User: How does a nanobody grip a helix whose exposed face mixes acids, arginines and valines? The target is a DUF6894 domain-containing protein from Mesorhizobium, and the starting nanobody follows it. Both are numbered sequentially along the chain shown.

Target sequence: MNRYFFDVYNSDGQVLDEDGQFFESRDRARAEALRVLHDVARDEMPDRDLVKITVKVRSDNGAQMFEASLILTTGWSASAFVAPK
Starting nanobody: QVQLVESGGGLVQAGGSLRLSCAASGSISNIYRMGWYRQAPGKQRELVATIYVNGYIIYADSVKGRFTISRDNAKNTVYLQMNSLKPEDTAVYYCRHEERYGDEEYDYWGQGTQVTVSS

Co-folded model of the target and the binder:
Amino acid sequence: MNRYFFDVYNSDGQVLDEDGQFFESRDRARAEALRVLHDVARDEMPDRDLVKITVKVRSDNGAQMFEASLILTTGWSASAFVAPK
Amino acid sequence: QVQLVESGGGLVQAGGSLRLSCAASGSISNIYRMGWYRQAPGKQRELVATIYVNGYIIYADSVKGRFTISRDNAKNTVYLQMNSLKPEDTAVYYCRHEERYGDEEYDYWGQGTQVTVSS
């Protein structure tokens, strides 16, 4: 069991994990980072044209060991501005 | 087993404030996130605010700048400070705690507390 820290970043700022969580392996911590990324993205459900959310995993000695990002871009197509019948 | 009890709802004039509390009891461990949801009549339940175990906080766009979520881990309590209330904030507010044990997830919901904002 080793301690890992999960920091979350978005376009508005960041939150650094101060307490951490224990996992059996770095692969388990990586899997948790992906779950956190998914859950945060779902909870944020943005109205923006561009959203980037990043989760970074730090080990107990402070070294970053894993990073994952989710990027959402949206845009109306030209046809949306043509008056439909 | 976890039980959640909300309190602090009521009737308030537009522009007023309320503070909701959600006290958790029972075998509380491995909390992943805690939050507040609301449901107005005829509408789907929607997220208001959530706080993750690492301290990351998300607010619905409709409440940003007006509502503040916070927690007291010693009391196993999560709070929602609601300022500048509007009639459209009228709803039943539900507390949610989510726990994780490896691949297992457990959701707990409170009974709900009514918030009514008069114009």

Reply: The binder has to satisfy charges of both signs while still finding grease to bury. The target's helix offers Glu32, Asp39 and Asp43 beside Arg28 and Arg35, with Val36 and Val40 between them. Strands add Phe6, Val8, Val15 and Phe23. In the starting pose, the binder's Tyr32, Tyr52, Tyr56 and Ile58 cover much of this surface, while its Arg33 and Arg100 pair with target acids. The structures and the rankings are both a computer model's predictions; nothing here was observed in an experiment.

User: Take the first variant, Tyr32→Trp in CDR1 with Asn54→Ile in CDR2. How does it compare?

Reply: It is expected to be a weaker binder than the starting design, which remains the incumbent. Tyr32 packs on the target's Val36 and Asp39 and hydrogen-bonds to Asp39; Trp32 only packs on Asp39. Ile54 gives up Asn54's contacts with the Phe6 backbone and Asp17, but packs on Phe6 and Val36. Losing the tyrosine's hydroxyl may be costly, though the pair can't be separated here.

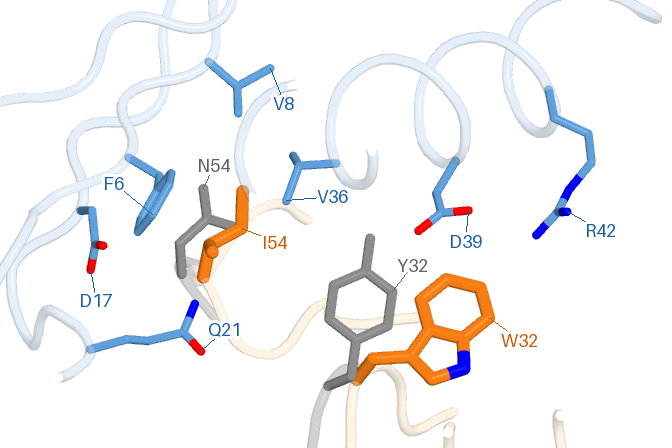
Tyr32→Trp and Asn54→Ile, with the old side chains in gray, the new ones in orange and target residues including Phe6, Asp17, Val36 and Asp39 in blue. These views use one predicted model apiece and draw its polar contacts as dashes; only those that persist from model to model count as bonds in the text.

User: What about Tyr52→Arg, a single edit in CDR2?

Reply: This one is computed to be unfavorable, so the incumbent stays. Tyr52 packs on Asp39 and Val40, and its side chain hydrogen-bonds to Asp43 and to the backbone of Asp39 and Val40. With Arg52 the model settles on no reliable placement, so there are no new contacts to compare. Opposite charge nearby is evidently not enough; perhaps arginine is a poor substitute for a flat aromatic ring beside Val40.

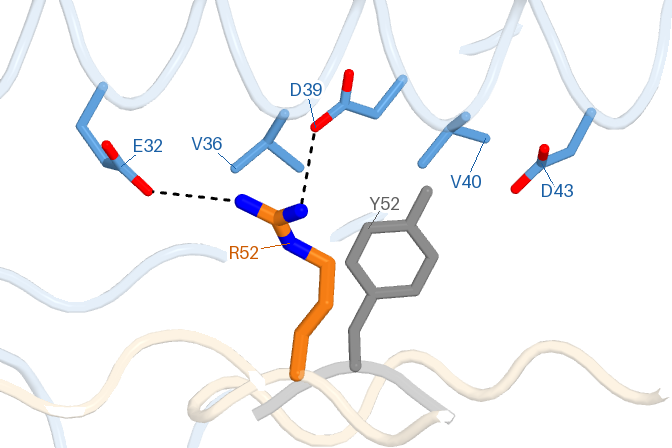
Tyr52→Arg, shown with the target's Glu32, Val36, Asp39, Val40 and Asp43.

User: And Tyr52→Phe, at the same position?

Reply: It is predicted to be helpful, and becomes the incumbent. Phe52 keeps the packing on Asp39 and Val40 but loses all of the tyrosine's hydrogen bonds. Elsewhere, Tyr32 gains packing on Glu32 and a hydrogen bond to the backbone of Arg35. A likely reading is that the ring matters more here than the hydroxyl, which has a cost when it is buried.

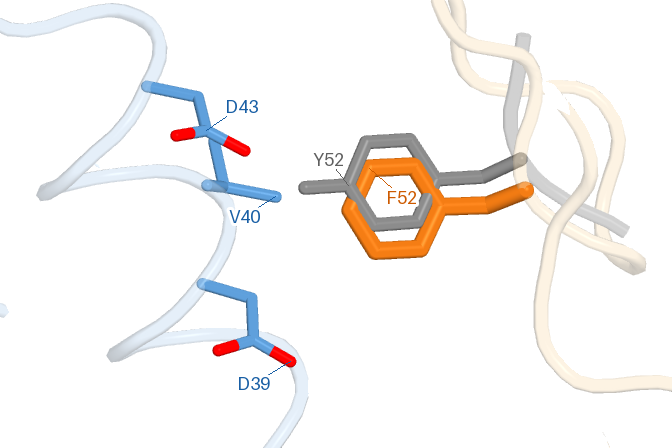
Tyr52→Phe beside the target's Asp39, Val40 and Asp43.

User: Next come two CDR2 edits together, Asn54→His and Tyr56→Asp. What happens?

Reply: The pair is predicted to diminish binding severely, and the Phe52 design remains the incumbent. Tyr56 packs on the target's Val8, Val15, Val40 and Glu44, and hydrogen-bonds to Asn10 and Glu44. Asp56 is small and acidic, a doubtful match for valines and a glutamate. No dependable pose emerges, so the share owed to His54 is unknown.

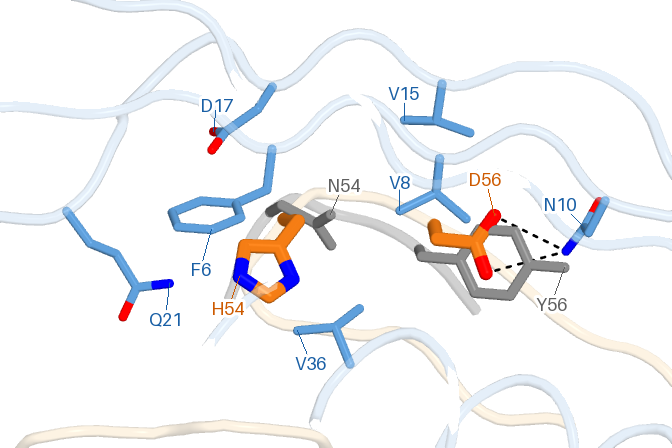
Asn54→His and Tyr56→Asp near the target's Phe6, Val8, Asn10, Val15 and Asp17.

User: Four edits now: Tyr32→Asn, Tyr56→Thr, and in CDR3 Arg100→Glu and Glu105→Asn. Where does that lead?

Reply: To a far weaker binder, by the model's estimate; the incumbent holds. The edits remove two tyrosines, and they also replace Arg100, which pairs with the target's Glu32, and Glu105, which pairs with Arg35. Glu100 would put like charge near Glu32, a plausible problem. But the pose is unreliable and four changes arrive at once, so no single one can be blamed.

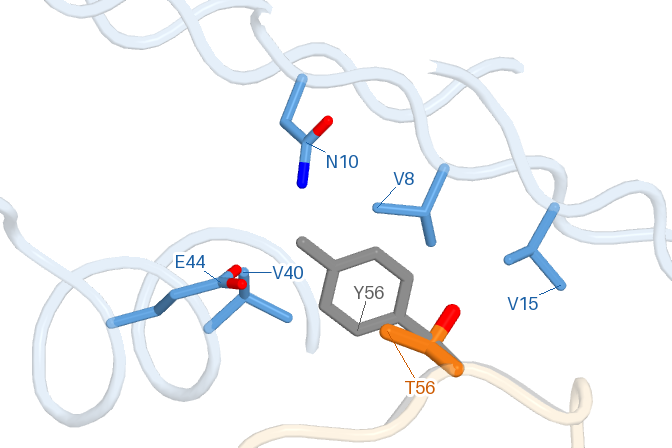
Tyr56→Thr laid onto the earlier design's pose, with the target's Val8, Asn10, Val15, Val40 and Glu44.

User: How does the next set fare: Phe52→Met, Gly55→Trp and Tyr56→Gln in CDR2, with Gly102→Asp in CDR3?

Reply: It is computed to be strongly unfavorable, leaving the incumbent in place. Phe52 and Tyr56 supply much of the CDR2 packing, whereas Gly55 only grazes Val15 and Gly102 has no steady contact. Two aromatic rings are lost and a bulky one arrives at a former glycine. Any of these might hurt; without a trustworthy pose, the contacts don't say which.

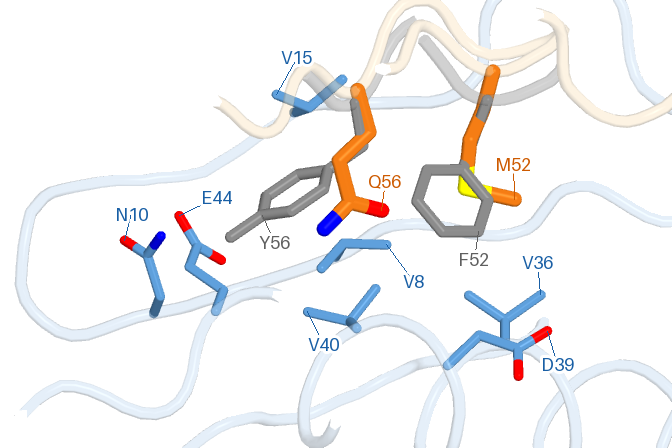
Phe52→Met and Tyr56→Gln laid onto the earlier design's pose, near the target's Val8, Asn10, Asp39, Val40 and Glu44.

User: Then Tyr32→His and Arg33→Leu in CDR1, Tyr56→Gln in CDR2 and Gly102→Ser in CDR3?

Reply: This variant, too, is expected to be a much weaker binder, and the incumbent is unchanged. Arg33 packs on Asp39 and forms a salt bridge with Asp43, despite sitting near the like-charged Arg42. Leucine cannot make that salt bridge, which may contribute. Tyr32 and Tyr56 change as well, however, and the model finds no firm pose.

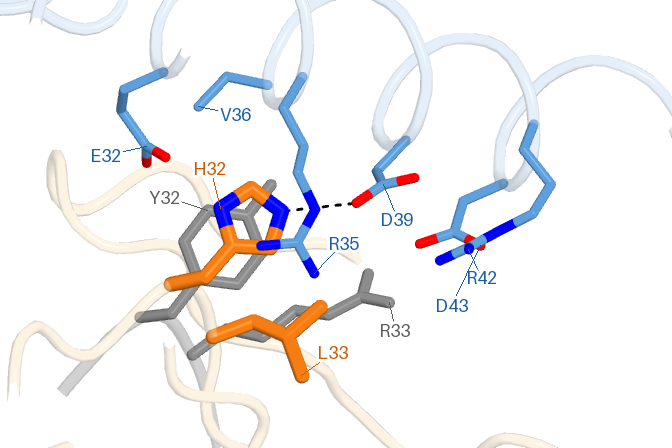
Tyr32→His and Arg33→Leu, with the target's Glu32, Arg35, Val36, Asp39, Arg42 and Asp43.

User: What if Tyr56 becomes Ala while Glu105 becomes Met?

Reply: Binding is predicted to drop sharply, so the incumbent stays. This time the pose can be read. Ala56 touches only Val8, losing Val15, Val40, Glu44 and both hydrogen bonds, and Met105 loses the salt bridge with Arg35. New salt bridges from the binder's Asp61 and Lys64 don't make up the difference. The small alanine probably leaves a gap, though Met105 may share the blame.

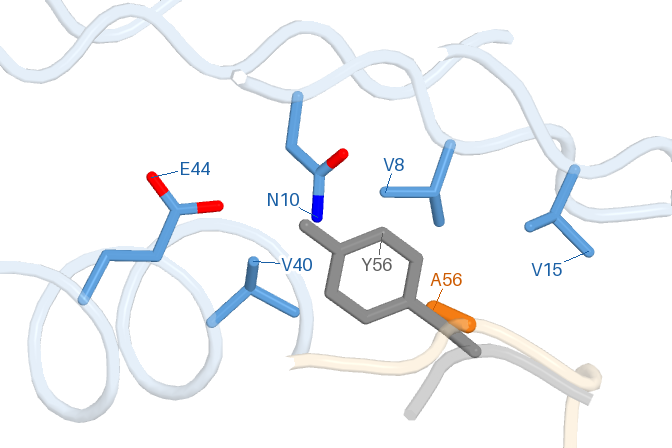
Tyr56→Ala, with the target's Val8, Asn10, Val15, Val40 and Glu44.

User: Now Met34→Gln in CDR1 with Gly102→Pro in CDR3. Do they matter?

Reply: Together they are predicted to be helpful, and this design is the new incumbent. Residue 34 has no steady target contact before or after, and Pro102 merely brushes Arg28. The visible shift is in the binder's Arg100, which leaves the like-charged Arg35 and packs on Phe23 and Glu32. Proline's stiffness might favor that arrangement, but the contacts neither prove it nor separate the two edits.

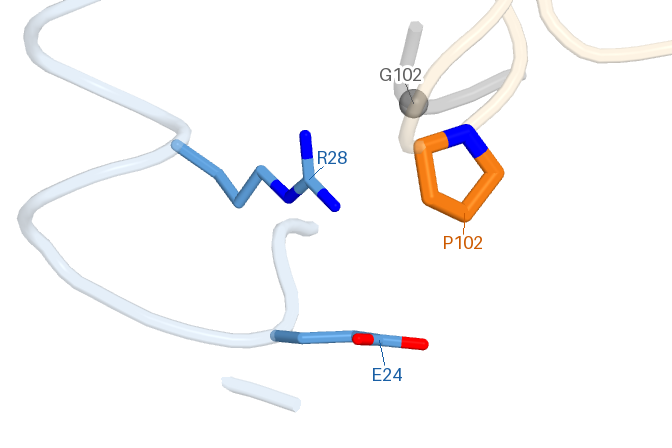
Gly102→Pro near the target's Glu24 and Arg28.

User: Arg33→Thr, paired with Glu105→Gly, is next. What is the result?

Reply: A large predicted loss, so the incumbent survives. Thr33 has no steady contact, giving up the packing on Asp39 and the salt bridge with Asp43; Gly105 likewise gives up Arg35. Two charged partners vanish at once, which could well explain the fall, but the variant doesn't show which matters more.

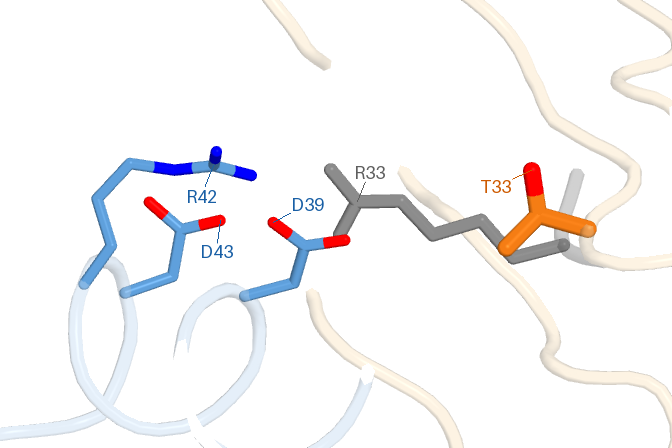
Arg33→Thr, with the target's Asp39, Arg42 and Asp43.

User: And Tyr56→Val together with Ile58→Tyr, both at the CDR2 end of the interface?

Reply: The combination is computed to be highly unfavorable; the incumbent is kept. Val56 is greasy but lacks the ring and hydroxyl that reach the valines, Asn10 and Glu44. Ile58 packs on Val40, Asp43 and Glu44, where a tyrosine may be too large. The pose is too uncertain to test either idea.

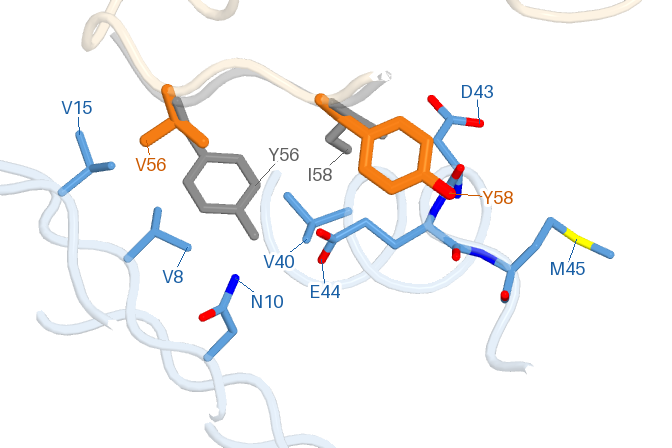
Tyr56→Val and Ile58→Tyr laid onto the earlier design's pose, with the target's Val8, Val15, Val40, Asp43 and Glu44.

User: What do four edits do: Tyr32→Ala, Val53→Phe, Tyr56→Ile and Arg100→Gly?

Reply: They are predicted to be very harmful, and the incumbent remains. Tyr32, Tyr56 and Arg100 all make several contacts, while Val53 only packs on Gln21. Removing two tyrosines and the arginine that pairs with Glu32 plausibly strips away too much, though no reliable pose shows how the loss divides.

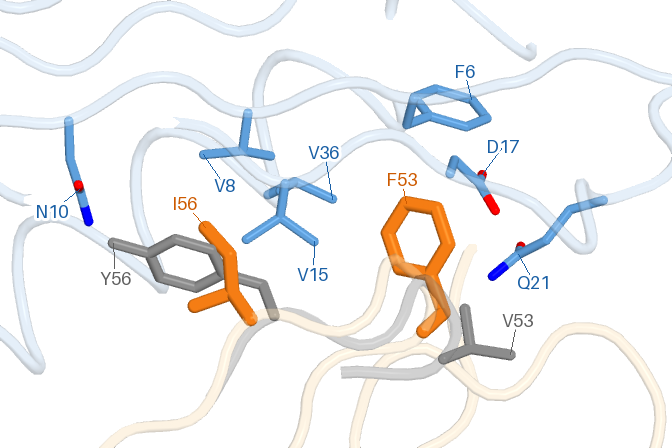
Val53→Phe and Tyr56→Ile, near the target's Phe6, Val8, Asn10, Val15 and Gln21.

User: Another four: Gln34→Met, which restores the original residue, Asn54→Ile, and in CDR3 Glu99→Tyr and Glu105→Asp?

Reply: This set is predicted to boost binding, and takes over as the incumbent. Ile54 trades polar contact with the Phe6 backbone and packing on Asp17 for packing on Phe6, Gln21 and Val36. Tyr99's backbone hydrogen-bonds to Arg35. Asp105 loses its predecessor's salt bridge with Arg35, and Met34 touches nothing steadily. More buried grease at 54 is a reasonable explanation, but not an isolated one.

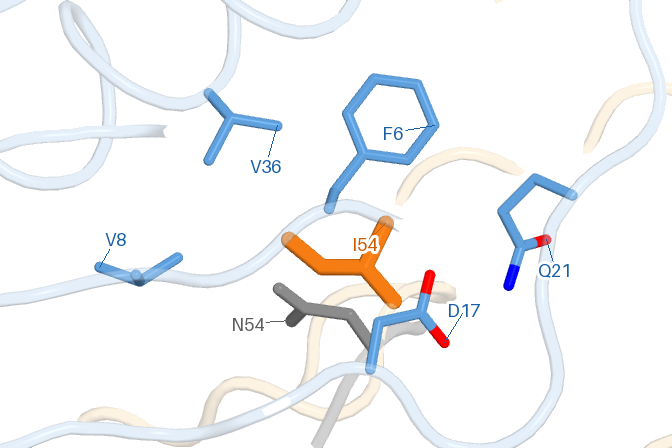
Asn54→Ile, with the target's Phe6, Val8, Asp17, Gln21 and Val36.

User: Could something as mild as Ile58→Leu matter?

Reply: Yes: it is expected to be a far weaker binder, and the incumbent stands. Leu58 still packs on Asp43 and Glu44 but loses Val40. Ile54 also drops Gln21, and Tyr99 its hydrogen bond to Arg35. The two side chains are equally greasy and differ in shape, so fit against Val40 may be the issue. Even so, these contacts hardly account for so large a drop.

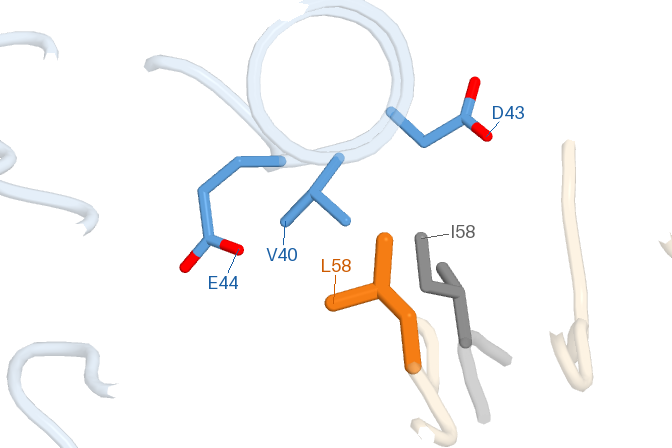
Ile58→Leu beside the target's Val40, Asp43 and Glu44.

User: And Tyr32→Leu, with nothing else changed?

Reply: That single edit is computed to be severely unfavorable, so the incumbent is retained. Tyr32 packs on Glu32, Arg35, Val36 and Asp39, and hydrogen-bonds to Asp39 and to the backbone of Arg35 and Val36. Leucine has neither ring nor hydroxyl, so it cannot replace those hydrogen bonds. The model finds no firm pose for it.

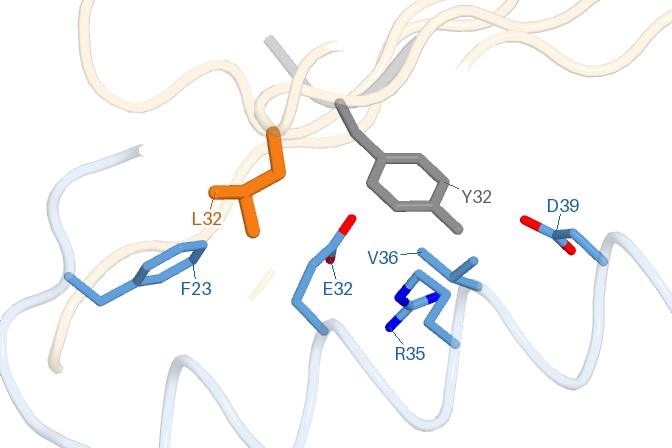
Tyr32→Leu, with the target's Phe23, Glu32, Arg35, Val36 and Asp39.

User: Last, Ile58→Lys. With acids so close, how does it do?

Reply: It is predicted to diminish binding greatly, and the incumbent is not displaced. Lys58 does form salt bridges with Glu44 and Asp47, but it loses Val40 and sits near the like-charged Arg48. The new charge pairs seem not to repay the lost greasy contact.

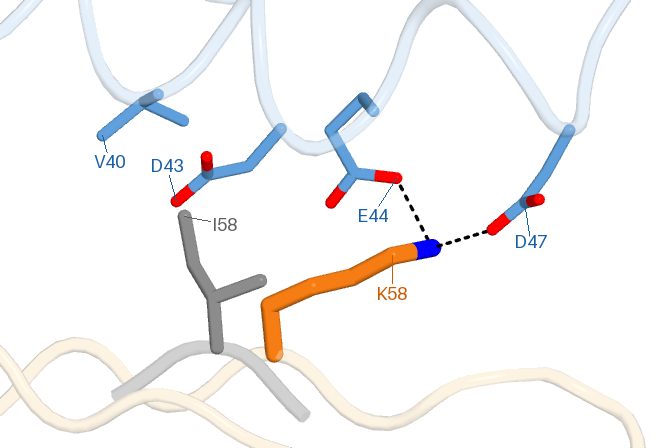
Ile58→Lys, with the target's Val40, Asp43, Glu44 and Asp47.

User: So which design finishes best?

Reply: The one carrying Tyr52→Phe, Asn54→Ile, Glu99→Tyr, Gly102→Pro and Glu105→Asp. It is predicted to bind far better than the starting design, with a confidently modelled interface.

Final nanobody: QVQLVESGGGLVQAGGSLRLSCAASGSISNIYRMGWYRQAPGKQRELVATIFVIGYIIYADSVKGRFTISRDNAKNTVYLQMNSLKPEDTAVYYCRHEYRYPDEDYDYWGQGTQVTVSS

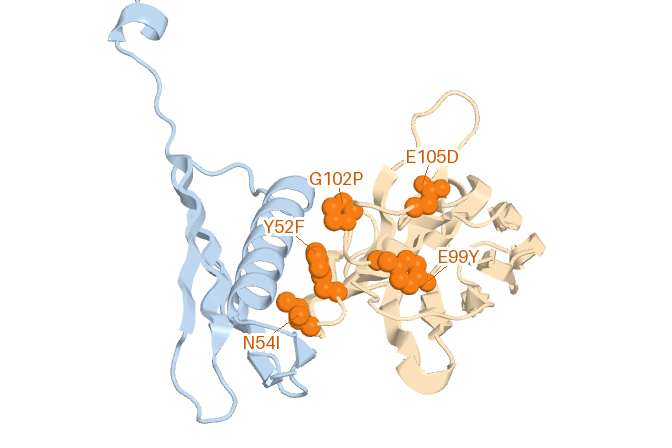
The whole final complex, with the target in pale blue, the binder in pale orange and the side chains that differ from the start as orange spheres.

User: What, then, does this target want from a binder?

Reply: The predictions favor a tyrosine at 32, whose ring and hydroxyl serve the helix from Glu32 to Asp39; leucine alone is enough to spoil it. Position 52 wants a flat, greasy ring against Asp39 and Val40: phenylalanine beats tyrosine, and arginine fails. Position 58 wants isoleucine, since both leucine and lysine lose Val40 and rank far lower.

Tyr56 looks just as important, bridging the valines, Asn10 and Glu44. Every variant that replaces it falls badly, but always with other edits alongside. Arg33 and Arg100 are best kept as partners for Asp43 and Glu32, with the same caution. Isoleucine at 54 suits Phe6, Gln21 and Val36 in the final design, yet it also appears in the weaker variant with Trp32, so its own effect is unsettled.

Positions 34 and 102 make little direct contact, and the salt bridge from 105 to Arg35 appears dispensable in the final context. What to avoid is shrinking the central tyrosines, or trading the grease over Val40 for charge, even with acids close by.